Client: A phenylalanine on a strand stands out at this site on the single-stranded DNA-binding protein from Sciscionella.

The target is: MNQTVLTVVGNVATDPVLRKTAEQIPVANFRLASTERRFDKELGQWVDGDTLFIAVTSWRKLAERVGETLRTGDPVVVTGKIVTKSFEHEGNMRTVTEMTGYAIGPNIARCSVTVRRANHELEPVEWVPEVAA

The starting minibinder is: MDPADQSPENKARVANAAERAGFRGEDLELFKARFAYGSRWAKEHDPEAYEEVRELLERLEATEDPRERRRIANRIMPYTWILVKEALASQ

In silico complex, binder last:
Amino acid sequence: MNQTVLTVVGNVATDPVLRKTAEQIPVANFRLASTERRFDKELGQWVDGDTLFIAVTSWRKLAERVGETLRTGDPVVVTGKIVTKSFEHEGNMRTVTEMTGYAIGPNIARCSVTVRRANHELEPVEWVPEVAA
Amino acid sequence: MDPADQSPENKARVANAAERAGFRGEDLELFKARFAYGSRWAKEHDPEAYEEVRELLERLEATEDPRERRRIANRIMPYTWILVKEALASQ
């Protein structure tokens, strides 16, 4: 009911780790960095502002695609839920806030991308909605 | 060495490896906690993951190049976090 969903625009900060769980479910994890840009009036130029670092976990087919596709530096857009998980270690509660990615893609404002479509014939659509850009 | 071993010597070994990779303060404490928790679970439940974590730690310890140390540490961190999450899900 009360999931927190957000979209983060940034760059892959670490190469994804892809593995299968003991139950053979694919899972991938990488860190995402999102650095704000602000205009510095005294310098007359854009400079880096605050940076958000957050771990992104993906599962199953998305995890496999993440592992095959993404590398450190890649510009990405990630939409997913954010959650804080915790575990106890030596009497101390440790917490980690991460995203579970629902959709992950290259930020095509920052790179060139070639999309390979599924290898099947597409059926004609009855109509294509015309929407304002 | 056994990454699941919680002896003071082994804990110091893990801490030193993380410090050499640039981990400090809360980041260092989290590295140590995730490593200990995840490797302990893996030793009992996922022998292949346990061996991978052990090999990564050994590589991190053996590497003198700061950039390579950081790259290896950046692989250990998510790997052990996945193991912690698997352990939590199994409870």
């Amino acid at each position: 009911m009360n999931q927190t969903v957000l979209t983060v625009v940034g760059n892959v900060a670490t190469d994804p780790v892809l593995r299968k769980t003991a139950e053979q479910i694919p899972v991938a994890n990488f860190r995402l960095a999102s650095t704000e840009r602000r205009f510095d009036k005294e310098l007359g130029q854009w400079v880096d502002g605050d940076t958000l670092f957050i771990a992104v976990t993906s599962w199953r087919k998305l995890a496999e695609r993440v592992g095959e596709t993404l590398r450190t530096g890649d510009p990405v857009v990630v939409t997913g839920k954010i959650v804080t998980k915790s575990f106890e270690h030596e009497g101390n509660m440790r917490t980690v806030t991460e995203m579970t990615g629902y959709a992950i893609g290259p930020n095509i404002a920052r790179c060139s991308v070639t999309v390979r479509r599924a290898n099947h014939e597409l059926e004609p659509v009855e109509w294509v909605p015309e929407v304002a850009a | 060495m056994d990454p699941a071993d919680q002896s003071p010597e082994n804990k110091a070994r893990v801490a030193n490896a993380a410090e050499r990779a640039g981990f400090r303060g809360e980041d260092l404490e989290l590295f140590k906690a995730r490593f200990a928790y995840g490797s302990r679970w893996a030793k009992e439940h996922d022998p292949e993951a346990y061996e991978e974590v052990r090999e990564l730690l050994e590589r991190l310890e053996a590497t003198e190049d700061p950039r390579e140390r950081r790259r290896i540490a950046n692989r250990i961190m998510p790997y052990t976090w996945i193991l912690v999450k698997e352990a939590l899900a199994s409870q």

How do they meet?

Consultant: Binder helices 2 and 4 surround that residue, target F87, and helix 4 extends across the strands to target V17 and R19. All structures and binding changes here come from computation, unconfirmed by measurement.

Client: What about R75E with E86R, both in helix 4? Binder R75 grazes target P16 and V17, while E86 salt-bridges target R19 and contacts T21 and the A22 backbone.

Consultant: This candidate is a far poorer predicted binder, with no reliable pose. Arginine facing target R19 probably turns attraction into repulsion.

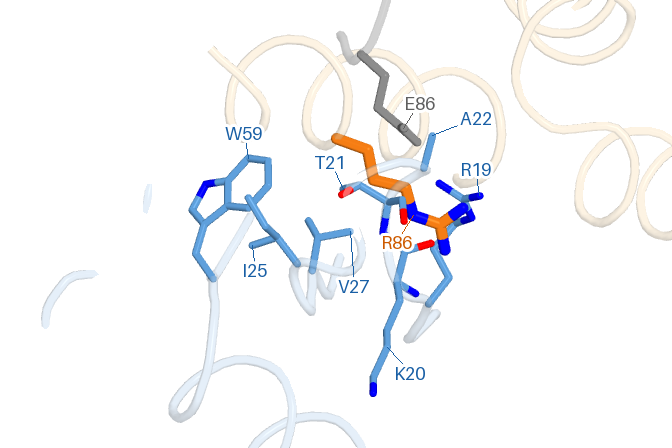
E86R overlaid on the earlier pose near target R19, T21 and A22, with the old side chain gray, the new orange and target residues blue. Here and below, any dashes link polar atoms that lie close in one sampled model; the description keeps to bonds found in a majority of the models.

Client: And N74Q with E86T? Binder N74, also in helix 4, rests on target T14, and E86 pairs with R19.

Consultant: Again a much poorer predicted binder, and its placement is uncertain. Threonine cannot make the salt bridge, though either replacement could be responsible.

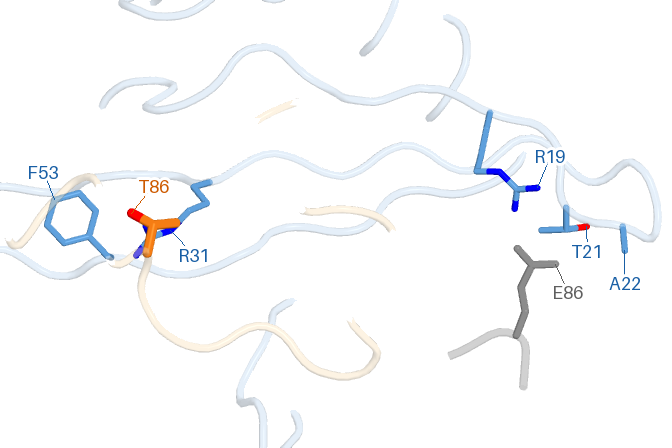
E86T overlaid on the earlier pose near target R19, T21 and A22.

Client: Suppose those contacts with target V17 and R19 are changed by R75K and E86Q?

Consultant: That is a poorer predicted binder. K75 brushes target V17, and Q86 keeps only T21. Although binder Y79 gains a hydrogen bond to R19, glutamate's charge seems to be missed.

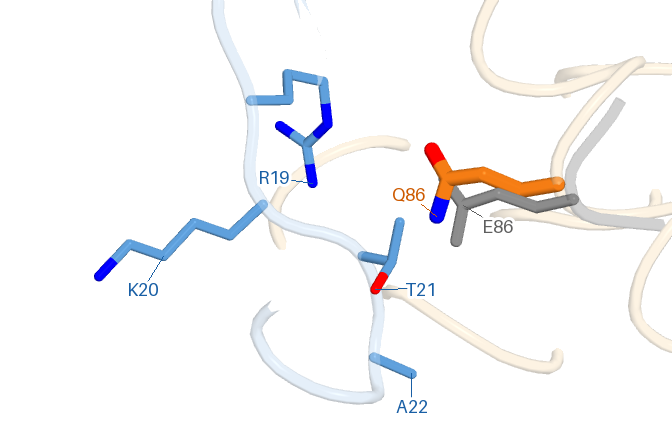
E86Q near target R19, T21 and A22.

Client: How about K11P with P78Q? Binder K11 in helix 1 salt-bridges target E90, and P78 in helix 4 sits against target V17 and N29.

Consultant: The pair gives a better predicted binder and becomes the running best. P11 has no lasting contact, but Q78 hydrogen-bonds to target T14 and the backbone of D15 and N29, and binder Y79 bonds to R19. Glutamine's amide plausibly satisfies polar groups that proline cannot.

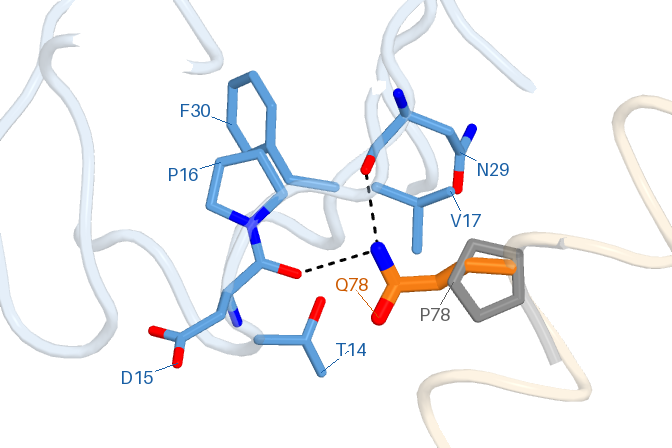
P78Q near target T14, D15, V17 and N29.

Client: From there, L30V with I82E? Binder L30 in helix 2 touches target V96, and I82 in helix 4 lies on target R19, V27 and N29.

Consultant: The candidate is a far poorer predicted binder, lacking a trustworthy pose. Burying a charge against target V27 may cost too much, even with R19 nearby.

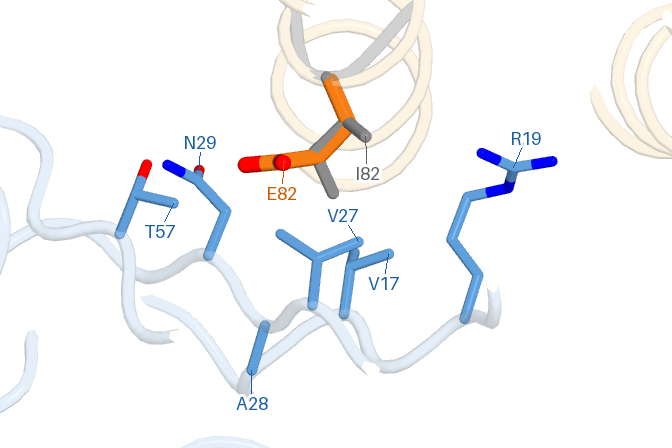
I82E overlaid on the earlier pose near target R19, V27 and N29.

Client: What of R34Y with R75Y? Binder R34 in helix 2 leans on target F87, and R75 on V17.

Consultant: This is a better predicted binder, so both carry forward. Y34 covers target F87 and V96, Y75 stays on V17, and binder I82 now reaches V17 too. Rings probably suit these hydrophobic surfaces better than charged side chains.

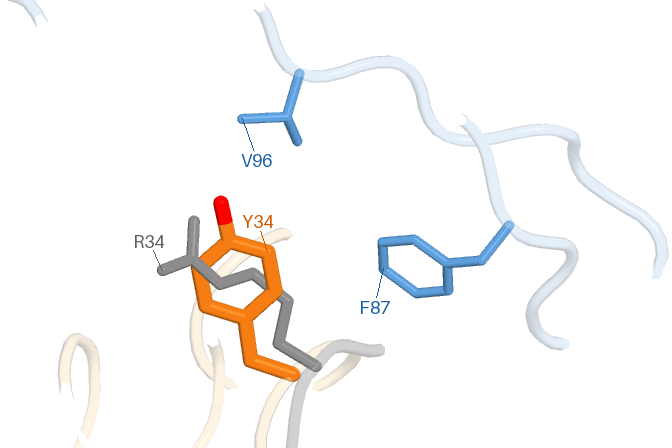
R34Y near target F87 and V96.

Client: And K32D with Y79W? Binder K32 in helix 2 skims target H89, while Y79 lies against target V17 and R19, hydrogen-bonding to the latter.

Consultant: A poorer predicted binder results. D32 remains peripheral, and W79 keeps the packing without the hydrogen bond, suggesting that tyrosine's hydroxyl helps.

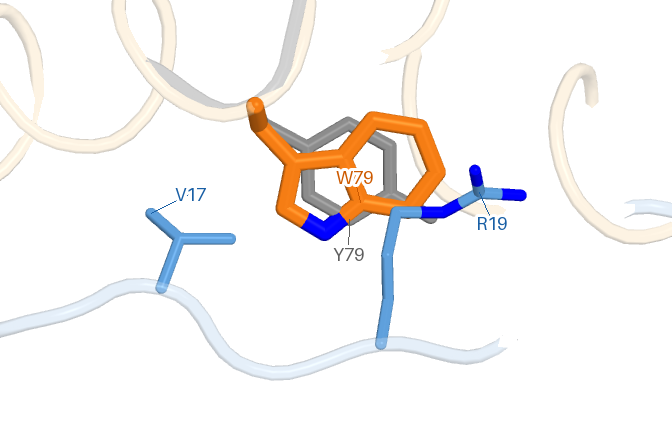
Y79W near target V17 and R19.

Client: What about P11K with K85L? Binder P11 has no stable contact. Binder K85 in helix 4 hydrogen-bonds to target T57, salt-bridges E98 and touches the target's own K85.

Consultant: Together they make a better predicted binder, the new running best. K11 regains its salt bridge to target E90, and L85 nestles against target T57, K85 and E98. Removing a positive charge beside the target's lysine may help, but the two effects cannot be separated.

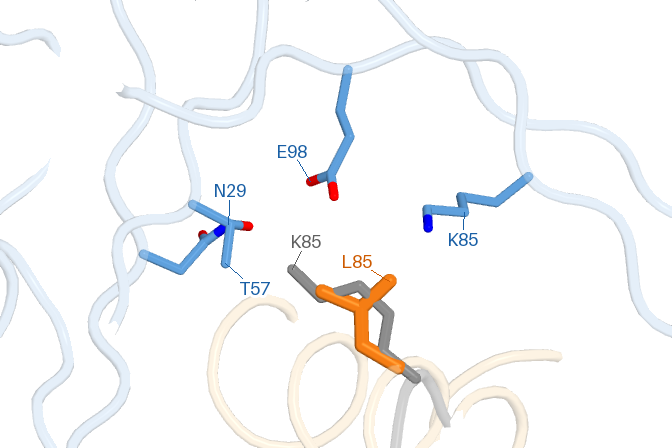
Binder K85L near target T57, K85 and E98.

Client: A33H with E86H? Binder A33 in helix 2 fits against target F87 and H89, and E86 still pairs with R19.

Consultant: That is a much poorer predicted binder. H33 gains a hydrogen bond to target R94 but leaves H89, and H86 retains only T21. The missing salt bridge is again a likely cause.

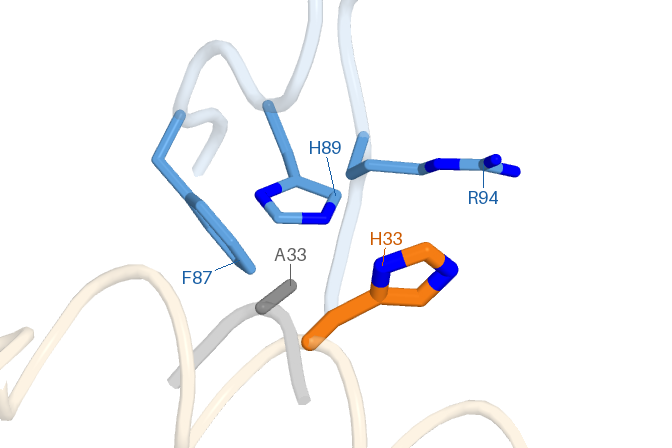
A33H near target F87, H89 and R94.

Client: How do Y34F and Q78I fare? Binder Y34 covers target F87 and V96, and Q78 bonds to target T14, D15 and N29.

Consultant: They yield a poorer predicted binder. F34 keeps both contacts, whereas I78 touches target V17 and N29 without hydrogen bonds, which points toward position 78.

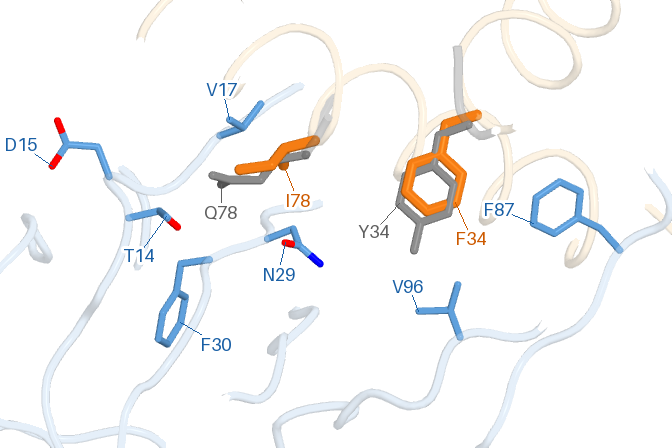
Q78I and Y34F near target T14, D15, N29, F87 and V96.

Client: And K32L with Y34I, where binder K32 grazes target H89 and Y34 spans F87 and V96?

Consultant: It is a comparable predicted binder, so the running best stands. L32 makes no lasting contact, and I34 keeps target F87 while binder L30 takes over V96. A ring at 34 therefore seems optional.

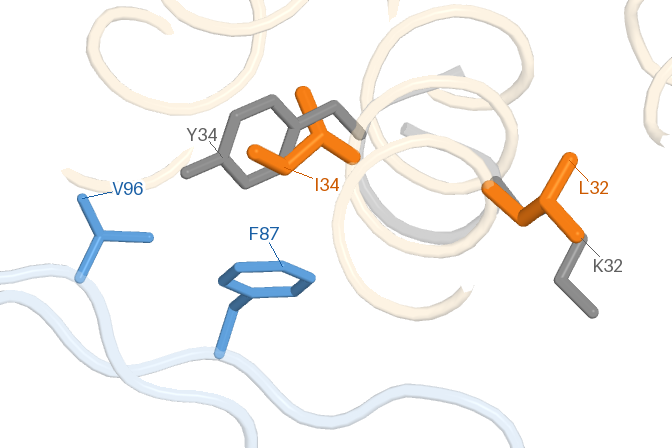
Y34I and K32L, with target F87 and V96.

Client: What about I82V with E86L? Binder I82 contacts target V17, R19, V27 and N29, and E86 meets R19 and T21.

Consultant: The outcome is a far poorer predicted binder. The shorter V82 loses target V27, and L86 lies on R19, T21 and V27. Hydrophobic contact apparently cannot make up for the charge pair and isoleucine's reach.

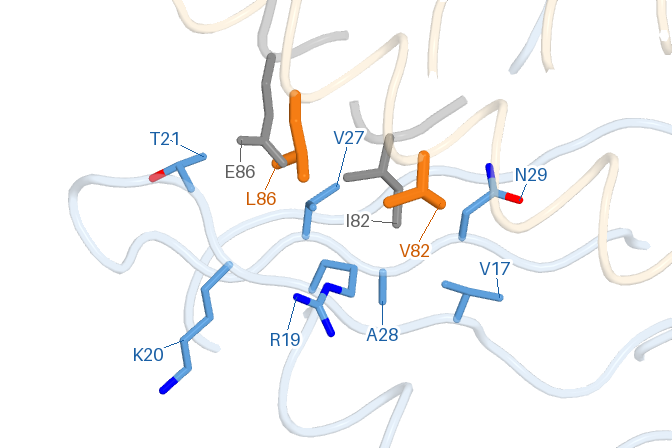
I82V and E86L near target R19, T21 and V27.

Client: Q6H with L85Y? Binder Q6, in a loop, has no regular partner, and L85 touches target T57, K85 and E98.

Consultant: This too is a much poorer predicted binder. H6 stays unengaged, Y85 trades target T57 for W59, and binder W81 loses target F87. The larger ring may disturb its neighbor's fit.

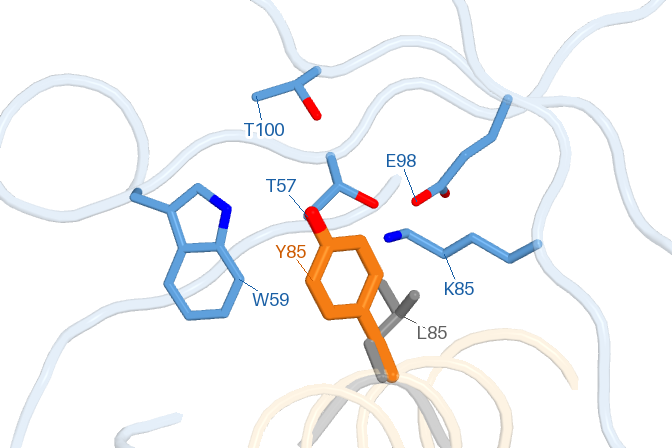
L85Y near target T57, W59, K85 and E98.

Client: And I82F with L85I, where the old side chains lie around target V27 and T57 respectively?

Consultant: They produce a far poorer predicted binder. F82 reaches target T57 but leaves V17, while I85 gives up target T57 and K85 and picks up V96. Side-chain shape seems to matter here as well as hydrophobicity.

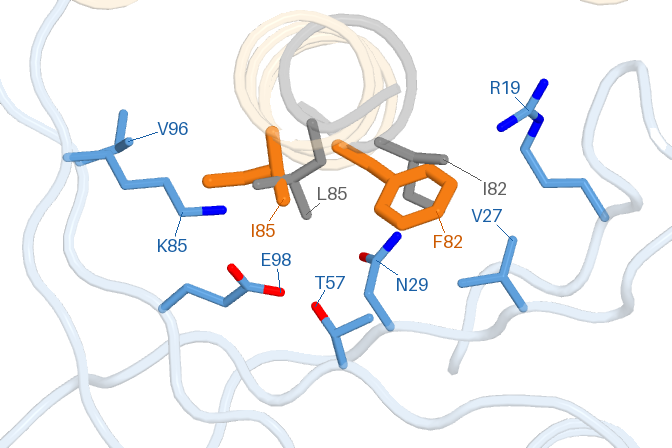
I82F and L85I near target V27, T57, V96 and E98.

Client: How about Y75R with Y79I? Both binder tyrosines rest on target V17, and Y79 also bonds to R19.

Consultant: The candidate is a much poorer predicted binder. R75 only brushes target V17, and I79 merely touches R19. Binder Q78 also loses its bond to target T14, so uncovering V17 may loosen the surrounding patch.

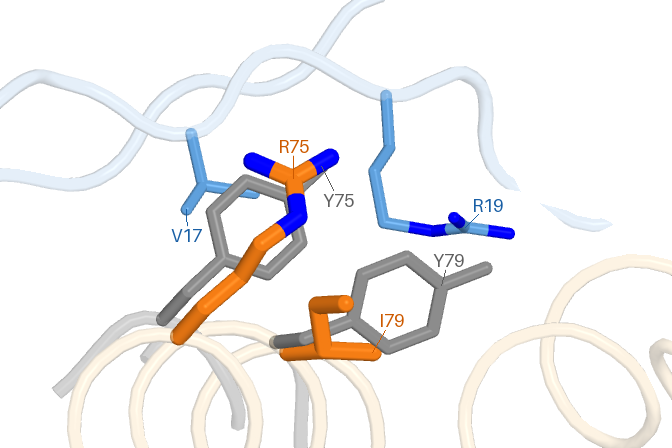
Y79I and Y75R near target V17 and R19.

Client: And Y79L with L88F? Binder Y79 engages target V17 and R19, while L88 in helix 4 skims target K85, S86 and F87.

Consultant: It is a far poorer predicted binder. F88 settles on target K85 and F87, but L79 loses V17 and the hydrogen bond to R19, which probably outweighs that gain.

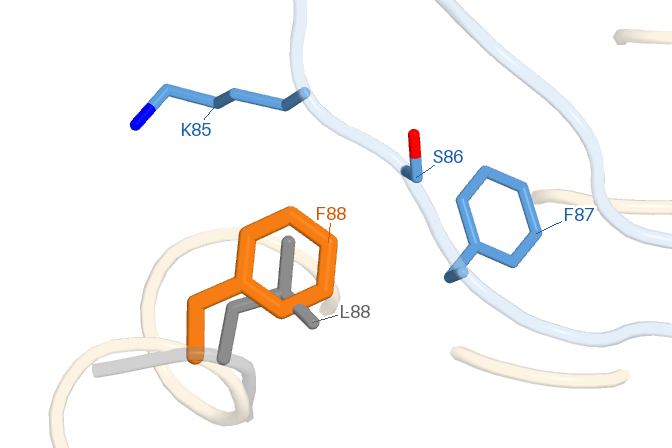
L88F near target K85, S86 and F87.

Client: Which design is best overall?

Consultant: The one carrying R34Y, R75Y, P78Q and K85L, a far better predicted binder than the start, with a confidently modelled interface.

Its sequence is: MDPADQSPENKARVANAAERAGFRGEDLELFKAYFAYGSRWAKEHDPEAYEEVRELLERLEATEDPRERRRIANYIMQYTWILVLEALASQ

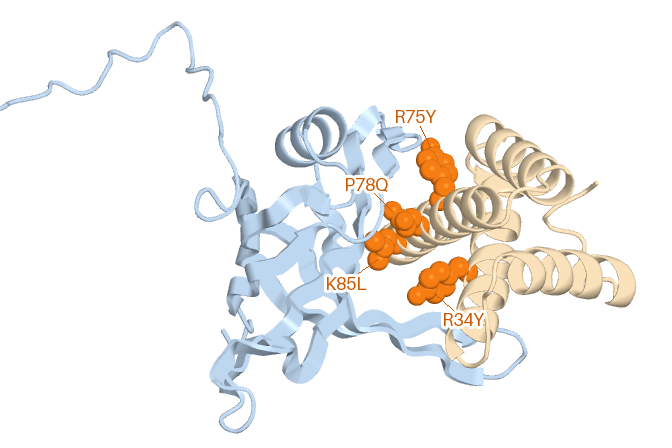
The final complex, with the target pale blue, the binder pale orange and changed side chains as orange spheres.

Client: What does this target want from a binder?

Consultant: With the caveat that replacements come in pairs, the predictions favor surrounding target R19 with binder E86, Y79 and D46, and covering target V17 with Y75, Y79 and I82. Binder Q78 supplies an amide for target T14 and the nearby backbone. Target F87 suits hydrophobic company from binder A33, Y37, W81, V84 and a tyrosine or isoleucine at 34. Leucine at binder 85 fits beside target K85, and binder K11 pairs with target E90.

The predictions argue against losing the negative charge at binder 86, the tyrosine at 79 or the hydrogen bonds at 78, and against charging 82 or reshaping the side chains at 82 and 85.